Q: The target is an IraD/Gp25-like domain-containing protein from Oscillospiraceae.

Target sequence: MELKLRSGDYVPDGVGGLLRVEGREALLQRALFRLTARRGVFPFLPELGSRLWQLGKVPPAQRQAAAAQYAAEALEGEALAVESAELGPGAEGAMALTVNCVWQGEPLPVTVEIV

Starting binder: SKRELIEEFERRLKAAESKREISEIVDEYARKLGLSDDIARQIKEILKEMGNSMIEVIIDALYELFQ

Predicted structure:
């Protein structure tokens, strides 16, 4: 459940600087968190996060399939469909993963850097 | 009932206007629900980082915990 804009304006932030997001933006924020957090670091939510941090241990020939599997696993709790995931080069020798999702019939590509 | 407490927790979290309010609400409802200090800390960490976007995920997990 996300905050919605009221007549195009954000709800005023009094103190503490709460970030309020809506709809597609909220889903993107959750997806980025689920893909970048290490699965298992929150025992209360053991399925929150991904195994993408383990890709370096996967043999190169299997990394593309593993990345797609780990991305789909991480996003399983969201109301979106993962159509594909593409692993490529990122900054400074890192890898970058683009997850091609669909949400409510609209494309939702999500790109994360894997370090 | 636990269900009613969880519904109230969700409403309070969604209405909160500051990180301080969120922390106080989490502490209050952790006591009412009998959650460990460790679980309360994890909830506060998630909400501090992500704000309202993670409220439903946490609430769903609480429903599963107490079903």
């Amino acid at each position: 459940m996300e905050l919605k804009l009221r007549s195009g304006d954000y709800v005023p932030d009094g103190v503490g600087g709460l970030l309020r997001v809506e709809g597609r933006e909220a889903l993107l924020q959750r997806a980025l968190f689920r893909l970048t957090a290490r699965r298992g670091v929150f025992p209360f939510l053991p399925e929150l996060g991904s195994r993408l941090w383990q890709l370096g241990k996967v043999p190169p020939a299997q990394r593309q399939a593993a990345a797609a599997q780990y991305a789909a696993e991480a996003l399983e709790g969201e109301a979106l469909a993962v159509e594909s995931a593409e692993l490529g080069p990122g900054a400074e020798g890192a890898m970058a993963l683009t997850v091609n999702c669909v949400w409510q019939g609209e494309p939702l590509p999500v790109t994360v850097e894997i370090v | 009932s636990k269900r009613e407490l969880i519904e109230e927790f969700e409403r309070r979290l969604k209405a909160a206007e500051s990180k301080r309010e969120i922390s106080e609400i989490v502490d209050e409802y952790a006591r009412k629900l009998g959650l460990s200090d460790d679980i309360a800390r994890q909830i506060k960490e998630i909400l501090k980082e992500m704000g309202n976007s993670m409220i439903e995920v946490i609430i769903d997990a609480l429903y599963e915990l107490f079903q």

A: Every structure and every effect on binding here is a computer prediction, with nothing measured.

Q: What happens on mutating the binder's serine 53 to glycine?

A: The mutation is predicted to be helpful, and this mutant becomes the parent. Ser53, in helix 4, rests against the target's Arg30, whereas glycine only grazes Arg30 and Glu2. The binder repositions: its Ala16 loses a backbone hydrogen bond to target Arg20, its Lys19 gains a hydrogen bond to the backbone of target Gly8, and its Lys19 and Ile22 both meet target Tyr10. Removing the side chain may let the binder settle more comfortably.

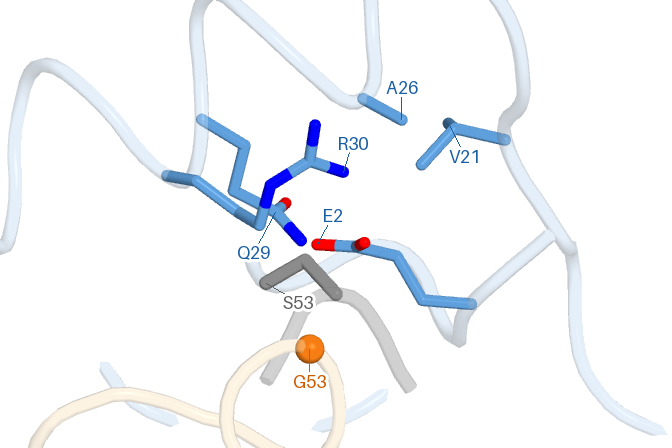
Serine 53 to glycine near target Glu2, Gln29 and Arg30, with the old side chain gray, the new residue orange and target residues blue. Here and below, any dashes link polar atoms that lie close in one sampled model; some don't hold up in repeat predictions, and the text doesn't count them.

Q: How does valine 57 to alanine fare?

A: It is predicted to be harmless but brings no gain, so the parent stays. Val57, in helix 4, sits against the target's Leu45, which the shorter alanine hardly reaches. That hydrophobic contact seems to contribute little by itself.

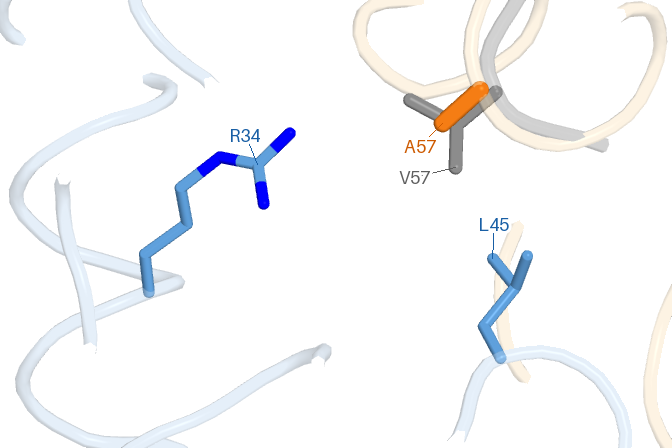
Valine 57 to alanine, with target Arg34 and Leu45.

Q: What about glutamate 17 to arginine?

A: This charge reversal is predicted to be harmful and is dropped. Glu17 lies in a binder loop and just brushes the target's Leu18. Arginine forms a hydrogen bond to the backbone of target Gly16, but the binder moves, separating its Lys19 from the backbone of target Gly8 and its Met50 from target Ala37. The new bond apparently does not make up for replacing the glutamate.

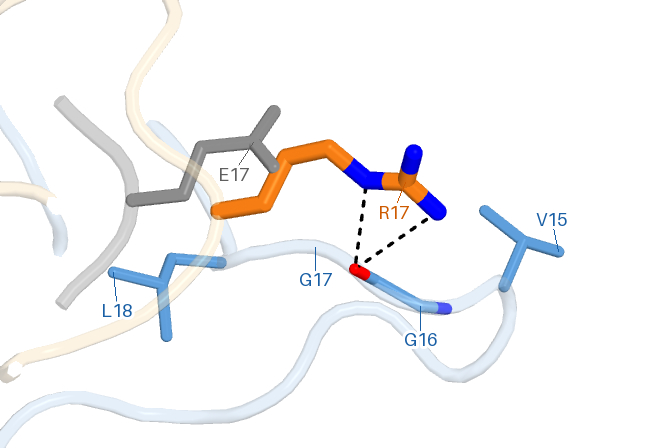
Glutamate 17 to arginine, with target Gly16 and Leu18.

Q: And leucine 62 to glycine?

A: That is predicted to be very harmful. Leu62, in helix 4, lies against the target's Phe44, while glycine holds no lasting contact. Binder Leu65 now reaches that ring and binder Met54 meets target Phe33, without rescuing the mutant. The likely costs are lost hydrophobic cover for the ring and a less stable helix, since glycine makes the backbone more flexible.

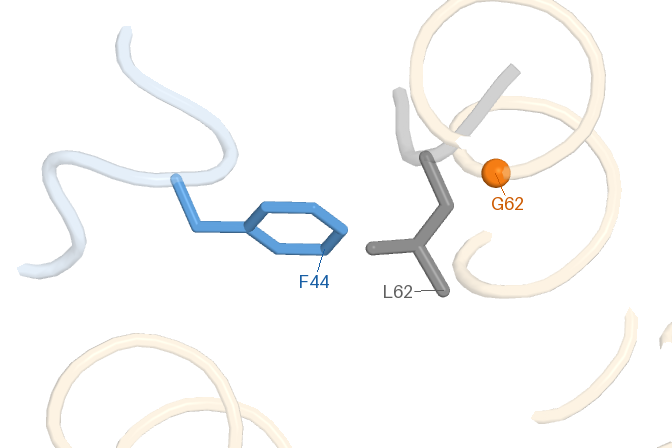
Leucine 62 to glycine, with target Phe44.

Q: Back in the loop, what does glutamate 17 to glycine do?

A: It is predicted to be strongly harmful, more so than arginine. Both glutamate and glycine merely skim the target's Leu18. Elsewhere, binder Glu49 gains target Phe33 and binder Met50 loses target Ala37. These small differences do not explain so large an effect, though the two mutants together suggest that glutamate matters for the loop's charge or shape.

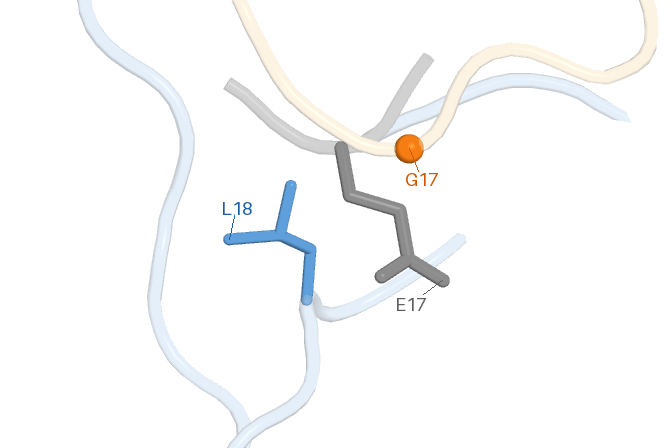
Glutamate 17 to glycine, with target Leu18.

Q: What comes of glutamine 42 to glycine?

A: The prediction is a very harmful effect. From helix 3, Gln42 lies along the target's Phe42, Pro43 and Phe44 and hydrogen-bonds to the backbone of Phe44. Glycine retains only a faint touch on target Phe42. Nearby contacts also rearrange, with binder Ile46 losing target Leu45, and binder Met50 trading target Ala37 and Leu48 for Arg30. Glutamine probably pins this target loop, its amide giving the exposed backbone a polar partner.

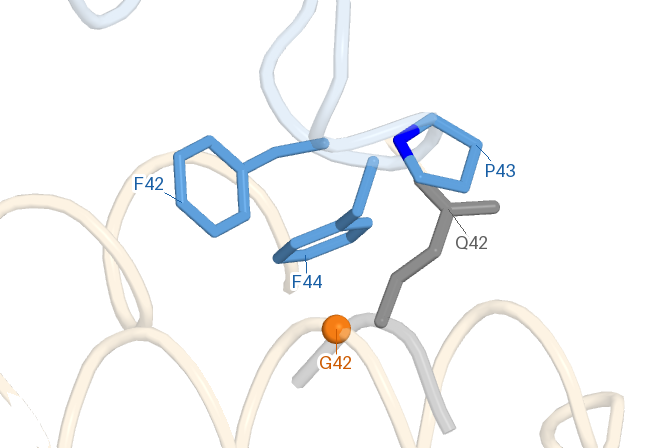
Glutamine 42 to glycine, with target Phe42, Pro43 and Phe44.

Q: How about isoleucine 39 to phenylalanine?

A: This mutation is predicted to be severely harmful. Ile39, in helix 3, is among the hydrophobic residues around the target's Phe44. The mutant cannot be placed reliably on the target, so its contacts are unknown. A rigid aromatic ring may simply be too large for the space that isoleucine fills.

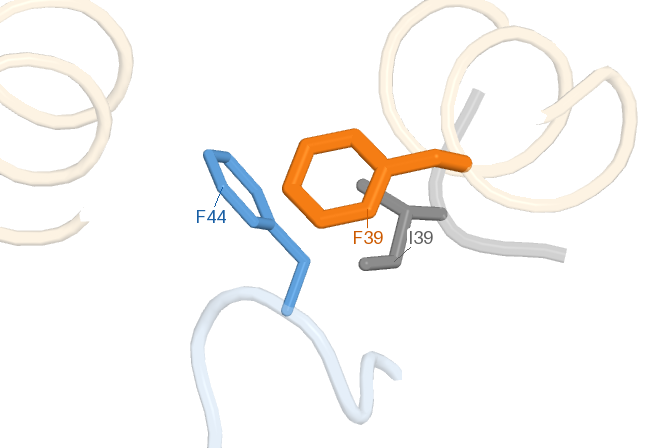
Isoleucine 39 to phenylalanine, with target Phe44.

Q: What is the effect of alanine 61 to arginine?

A: It is predicted to be helpful, and it joins Gly53 in the parent. Ala61, in helix 4, contacts only the target's Phe44. Arginine keeps that contact, extends to target Leu45 and hydrogen-bonds to the Phe44 backbone. Binder Ile58 and Leu65 also close in on Phe44, although binder Met50 loses target Ala37. Arginine plausibly suits this loop because its long aliphatic stem can lie against hydrophobic side chains while its tip reaches a backbone carbonyl.

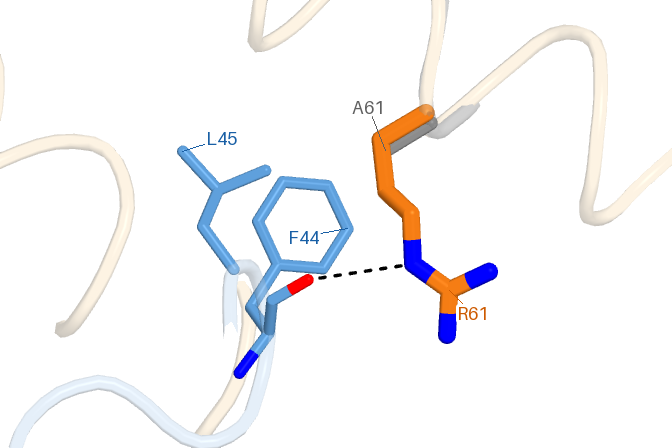
Alanine 61 to arginine, with target Phe44 and Leu45.

Q: And lysine 48 to phenylalanine?

A: This too is predicted to be helpful, so the parent now carries Phe48, Gly53 and Arg61. Lys48, in helix 3, only grazes the target's Gly8, and phenylalanine has no consistent partner on the target. The binder changes position, bringing its Met50 against target Arg34, while its Lys19 loses the bond to target Gly8 and the contact with Tyr10, and its Asn52 leaves target Glu2. The contacts offer no direct explanation, and the benefit may come from how helix 3 is seated.

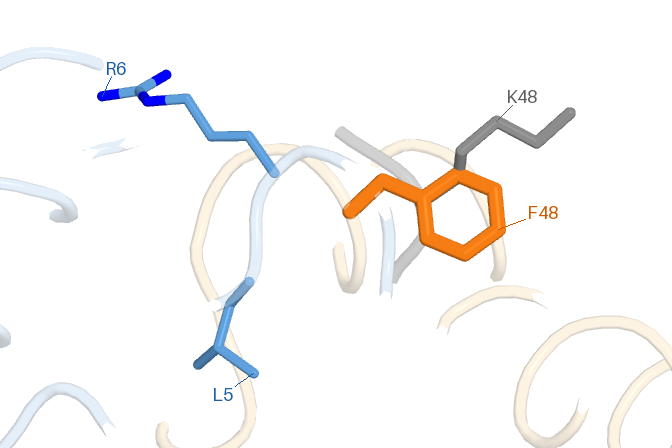
Lysine 48 to phenylalanine, with target Leu5 and Arg6.

Q: What happens with methionine 50 to tyrosine?

A: A strongly harmful effect is predicted. In the parent, Met50 in helix 3 nestles among the target's Arg30, Phe33, Arg34 and Leu48. Tyrosine keeps only Phe33 of these and meets target Ala37 and Phe42 instead. As the binder moves, its Asn52 picks up target Glu2 and Leu3, but its Glu49 loses target Phe33. Flexible methionine probably follows the shape of this site in a way that a flat ring cannot.

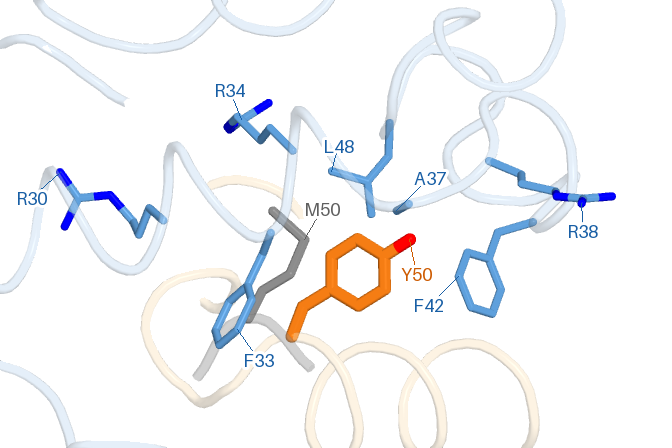
Methionine 50 to tyrosine, with target Arg30, Phe33, Arg34, Ala37, Phe42 and Leu48.

Q: How does lysine 19 to arginine compare with the parent?

A: The swap is predicted to be harmless, with no advantage, and is not kept. Lys19, in helix 2, lightly brushes the target's Ser7, Gly8 and Asp9, while arginine leans on target Leu18. Either long, positively charged side chain appears acceptable here.

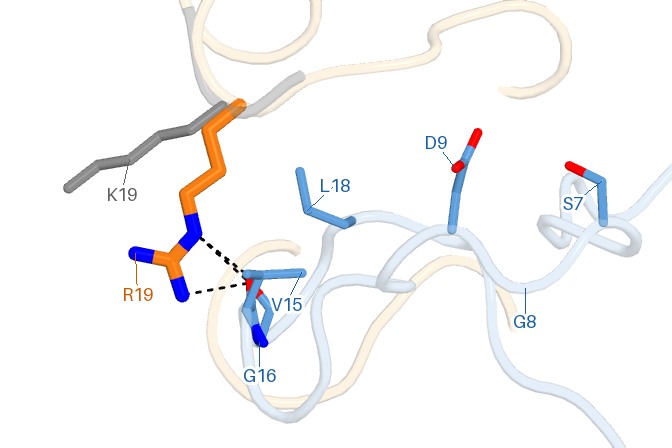
Lysine 19 to arginine, with target Ser7, Gly8, Asp9 and Leu18.

Q: What about glutamine 42 to tryptophan?

A: It is predicted to be very harmful. Tryptophan touches the target's Phe42 and Phe44, as the parent's glutamine does, and adds Pro43, but the hydrogen bond to the Phe44 backbone disappears. Both a tiny and a bulky replacement lose that bond and fare badly, which suggests that covering the loop is no substitute for a well-placed amide.

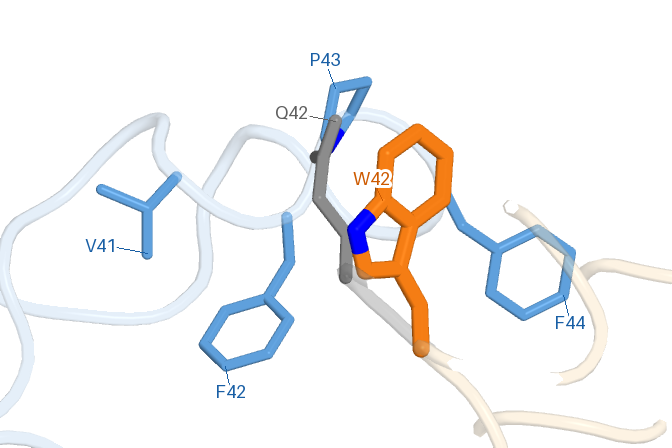
Glutamine 42 to tryptophan, with target Phe42, Pro43 and Phe44.

Q: And glutamate 45 to tyrosine?

A: This one is predicted to be neutral, leaving the parent as it is. Glu45, in helix 3, rests on the target's Phe42, and tyrosine keeps that contact while also reaching target Phe33. An aromatic ring is chemically reasonable beside two phenylalanines, yet the added contact brings no evident benefit.

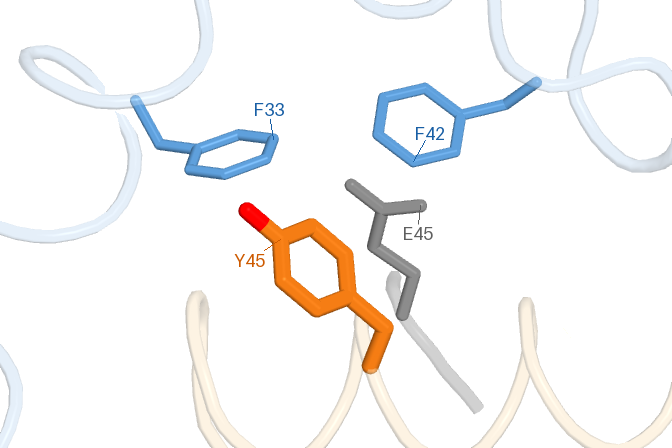
Glutamate 45 to tyrosine, with target Phe33 and Phe42.

Q: What does methionine 54 to aspartate do?

A: The mutation is predicted to be highly harmful. Met54, in helix 4, lies against the target's Arg30. Aspartate forms a salt bridge with target Arg34 but also comes close to the negatively charged target Glu78. The binder is displaced, and its Met50 loses Arg30 as well, despite some new contacts elsewhere. Charge repulsion and lost nonpolar contact probably outweigh the salt bridge.

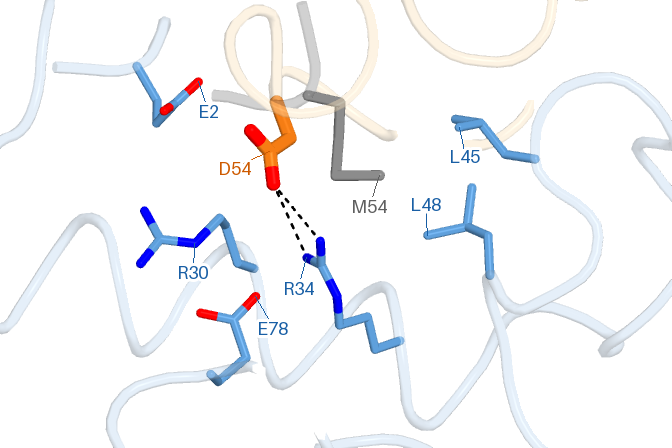
Methionine 54 to aspartate, with target Arg30, Arg34 and Glu78.

Q: With Arg61 and Phe48 in the parent, how does glutamine 42 to glycine fare?

A: Again it is predicted to be very harmful. Glycine gives up the contact with target Phe42 and the hydrogen bond to target Phe44, which it now scarcely reaches. The binder reorients, and its Arg61 also loses its bond to the Phe44 backbone. Gains that include a salt bridge from binder Glu17 to target Arg20 do not compensate. Arg61 thus seems unable to stand in for Gln42 and may depend on it for positioning.

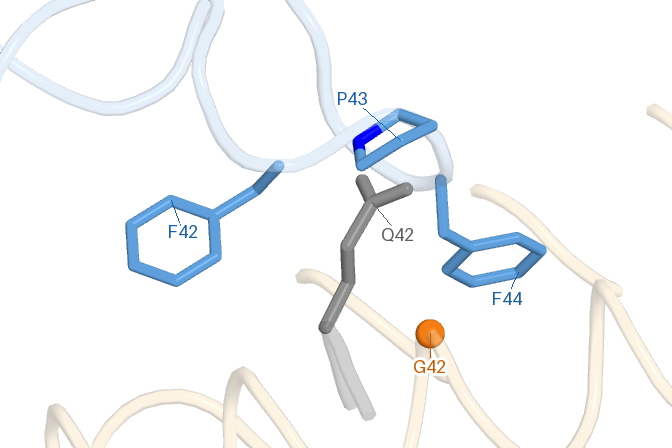
Glutamine 42 to glycine, shown against target Phe42, Pro43 and Phe44.

Q: What comes of methionine 50 to arginine?

A: It is predicted to be severely harmful. Of methionine's partners on the target, arginine retains Phe33 and loses Arg30, Arg34 and Leu48. In the altered pose, binder Asn52 gains target Glu2 and Leu3, while binder Glu49 and Ile58 part from target Phe33 and Phe44, respectively. As with tyrosine, the side chain apparently fails to fit where methionine does, and its positive charge may also be unwelcome beside the target's arginines.

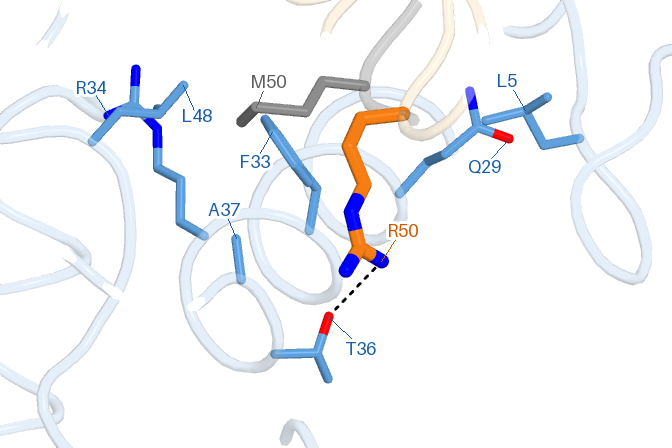
Methionine 50 to arginine, with target Phe33, Arg34 and Leu48.

Q: How about glycine 51 to glutamate?

A: The predicted effect is very harmful. Gly51, in the loop between helices 3 and 4, makes only glancing contact with the target's Gln29. Glutamate hydrogen-bonds to that residue, and the binder changes its seating. The contacts do not account for the penalty, but glycine may allow a turn that other residues adopt poorly.

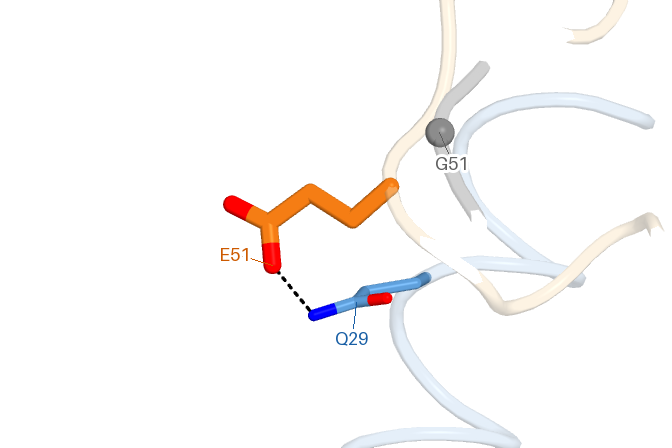
Glycine 51 to glutamate near target Gln29, with the old binder laid onto the new pose.

Q: And leucine 47 to valine?

A: That is predicted to be harmful. Leu47, in helix 3, has no persistent contact with the target, while the valine mutant makes a backbone hydrogen bond from this position to target Tyr10. The cost may therefore lie within the binder, since valine is shorter and its branching near the backbone suits a helix less well.

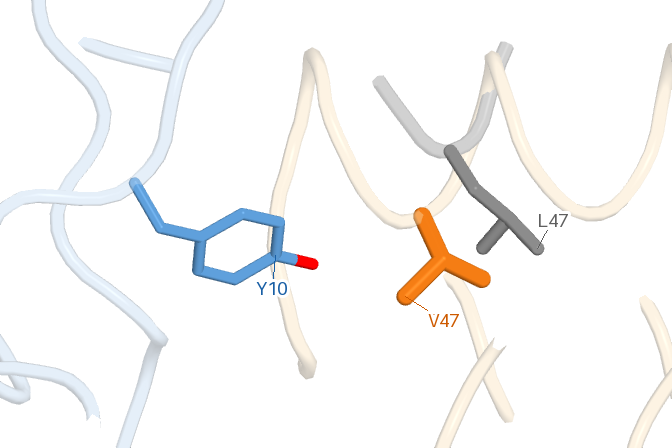
Leucine 47 to valine, with target Tyr10.

Q: What happens with leucine 65 to isoleucine?

A: It is predicted to be harmless, but no better, so leucine stays. Both side chains reach from helix 4 to the target's Phe44, although the binder sits differently. This position seems to accept either hydrophobic shape.

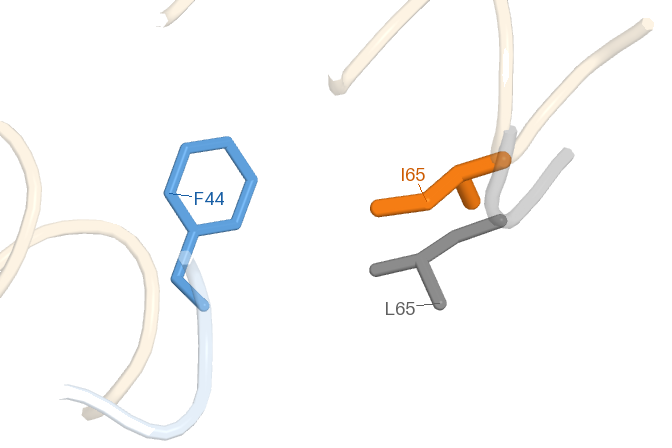
Leucine 65 to isoleucine, with target Phe44.

Q: Which design ranks best overall?

A: It is the parent combining serine 53 to glycine, alanine 61 to arginine and lysine 48 to phenylalanine. Its predicted binding is far better than that of the starting design, and its interface is modelled with confidence.

Its sequence: SKRELIEEFERRLKAAESKREISEIVDEYARKLGLSDDIARQIKEILFEMGNGMIEVIIDRLYELFQ

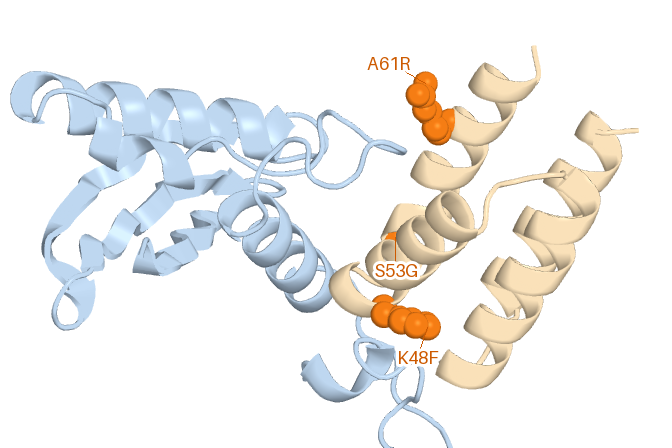
The whole final complex, with the target pale blue, the binder pale orange and the changed residues Phe48, Gly53 and Arg61 as orange spheres.

Q: What does this target want from a binder?

A: The predictions favor a binder that surrounds the target's Phe44 with aliphatic side chains, here Ile39, Ile43, Ile58, Leu62 and Leu65, and hydrogen-bonds to its backbone through Gln42 and Arg61. Binder Ile46 covers the neighbouring target Phe42, Leu45 and Leu48. Against the target helix bearing Arg30, Phe33 and Arg34, they favor flexible, uncharged methionines at binder positions 50 and 54, with glycine at 53. Phenylalanine is preferred to lysine at 48, probably for indirect reasons.

On the binder, they disfavor removing the side chain at 62, placing a large ring at 39, 42 or 50, losing the amide at 42, and introducing arginine at 50 or aspartate at 54. Glu17, Leu47 and Gly51 are best kept despite having little contact with the target, whereas positions 19, 45, 57 and 65 tolerate the substitutions tried. A new hydrogen bond or salt bridge is not enough by itself, and the predictions favor adding one where the surrounding hydrophobic contacts are preserved.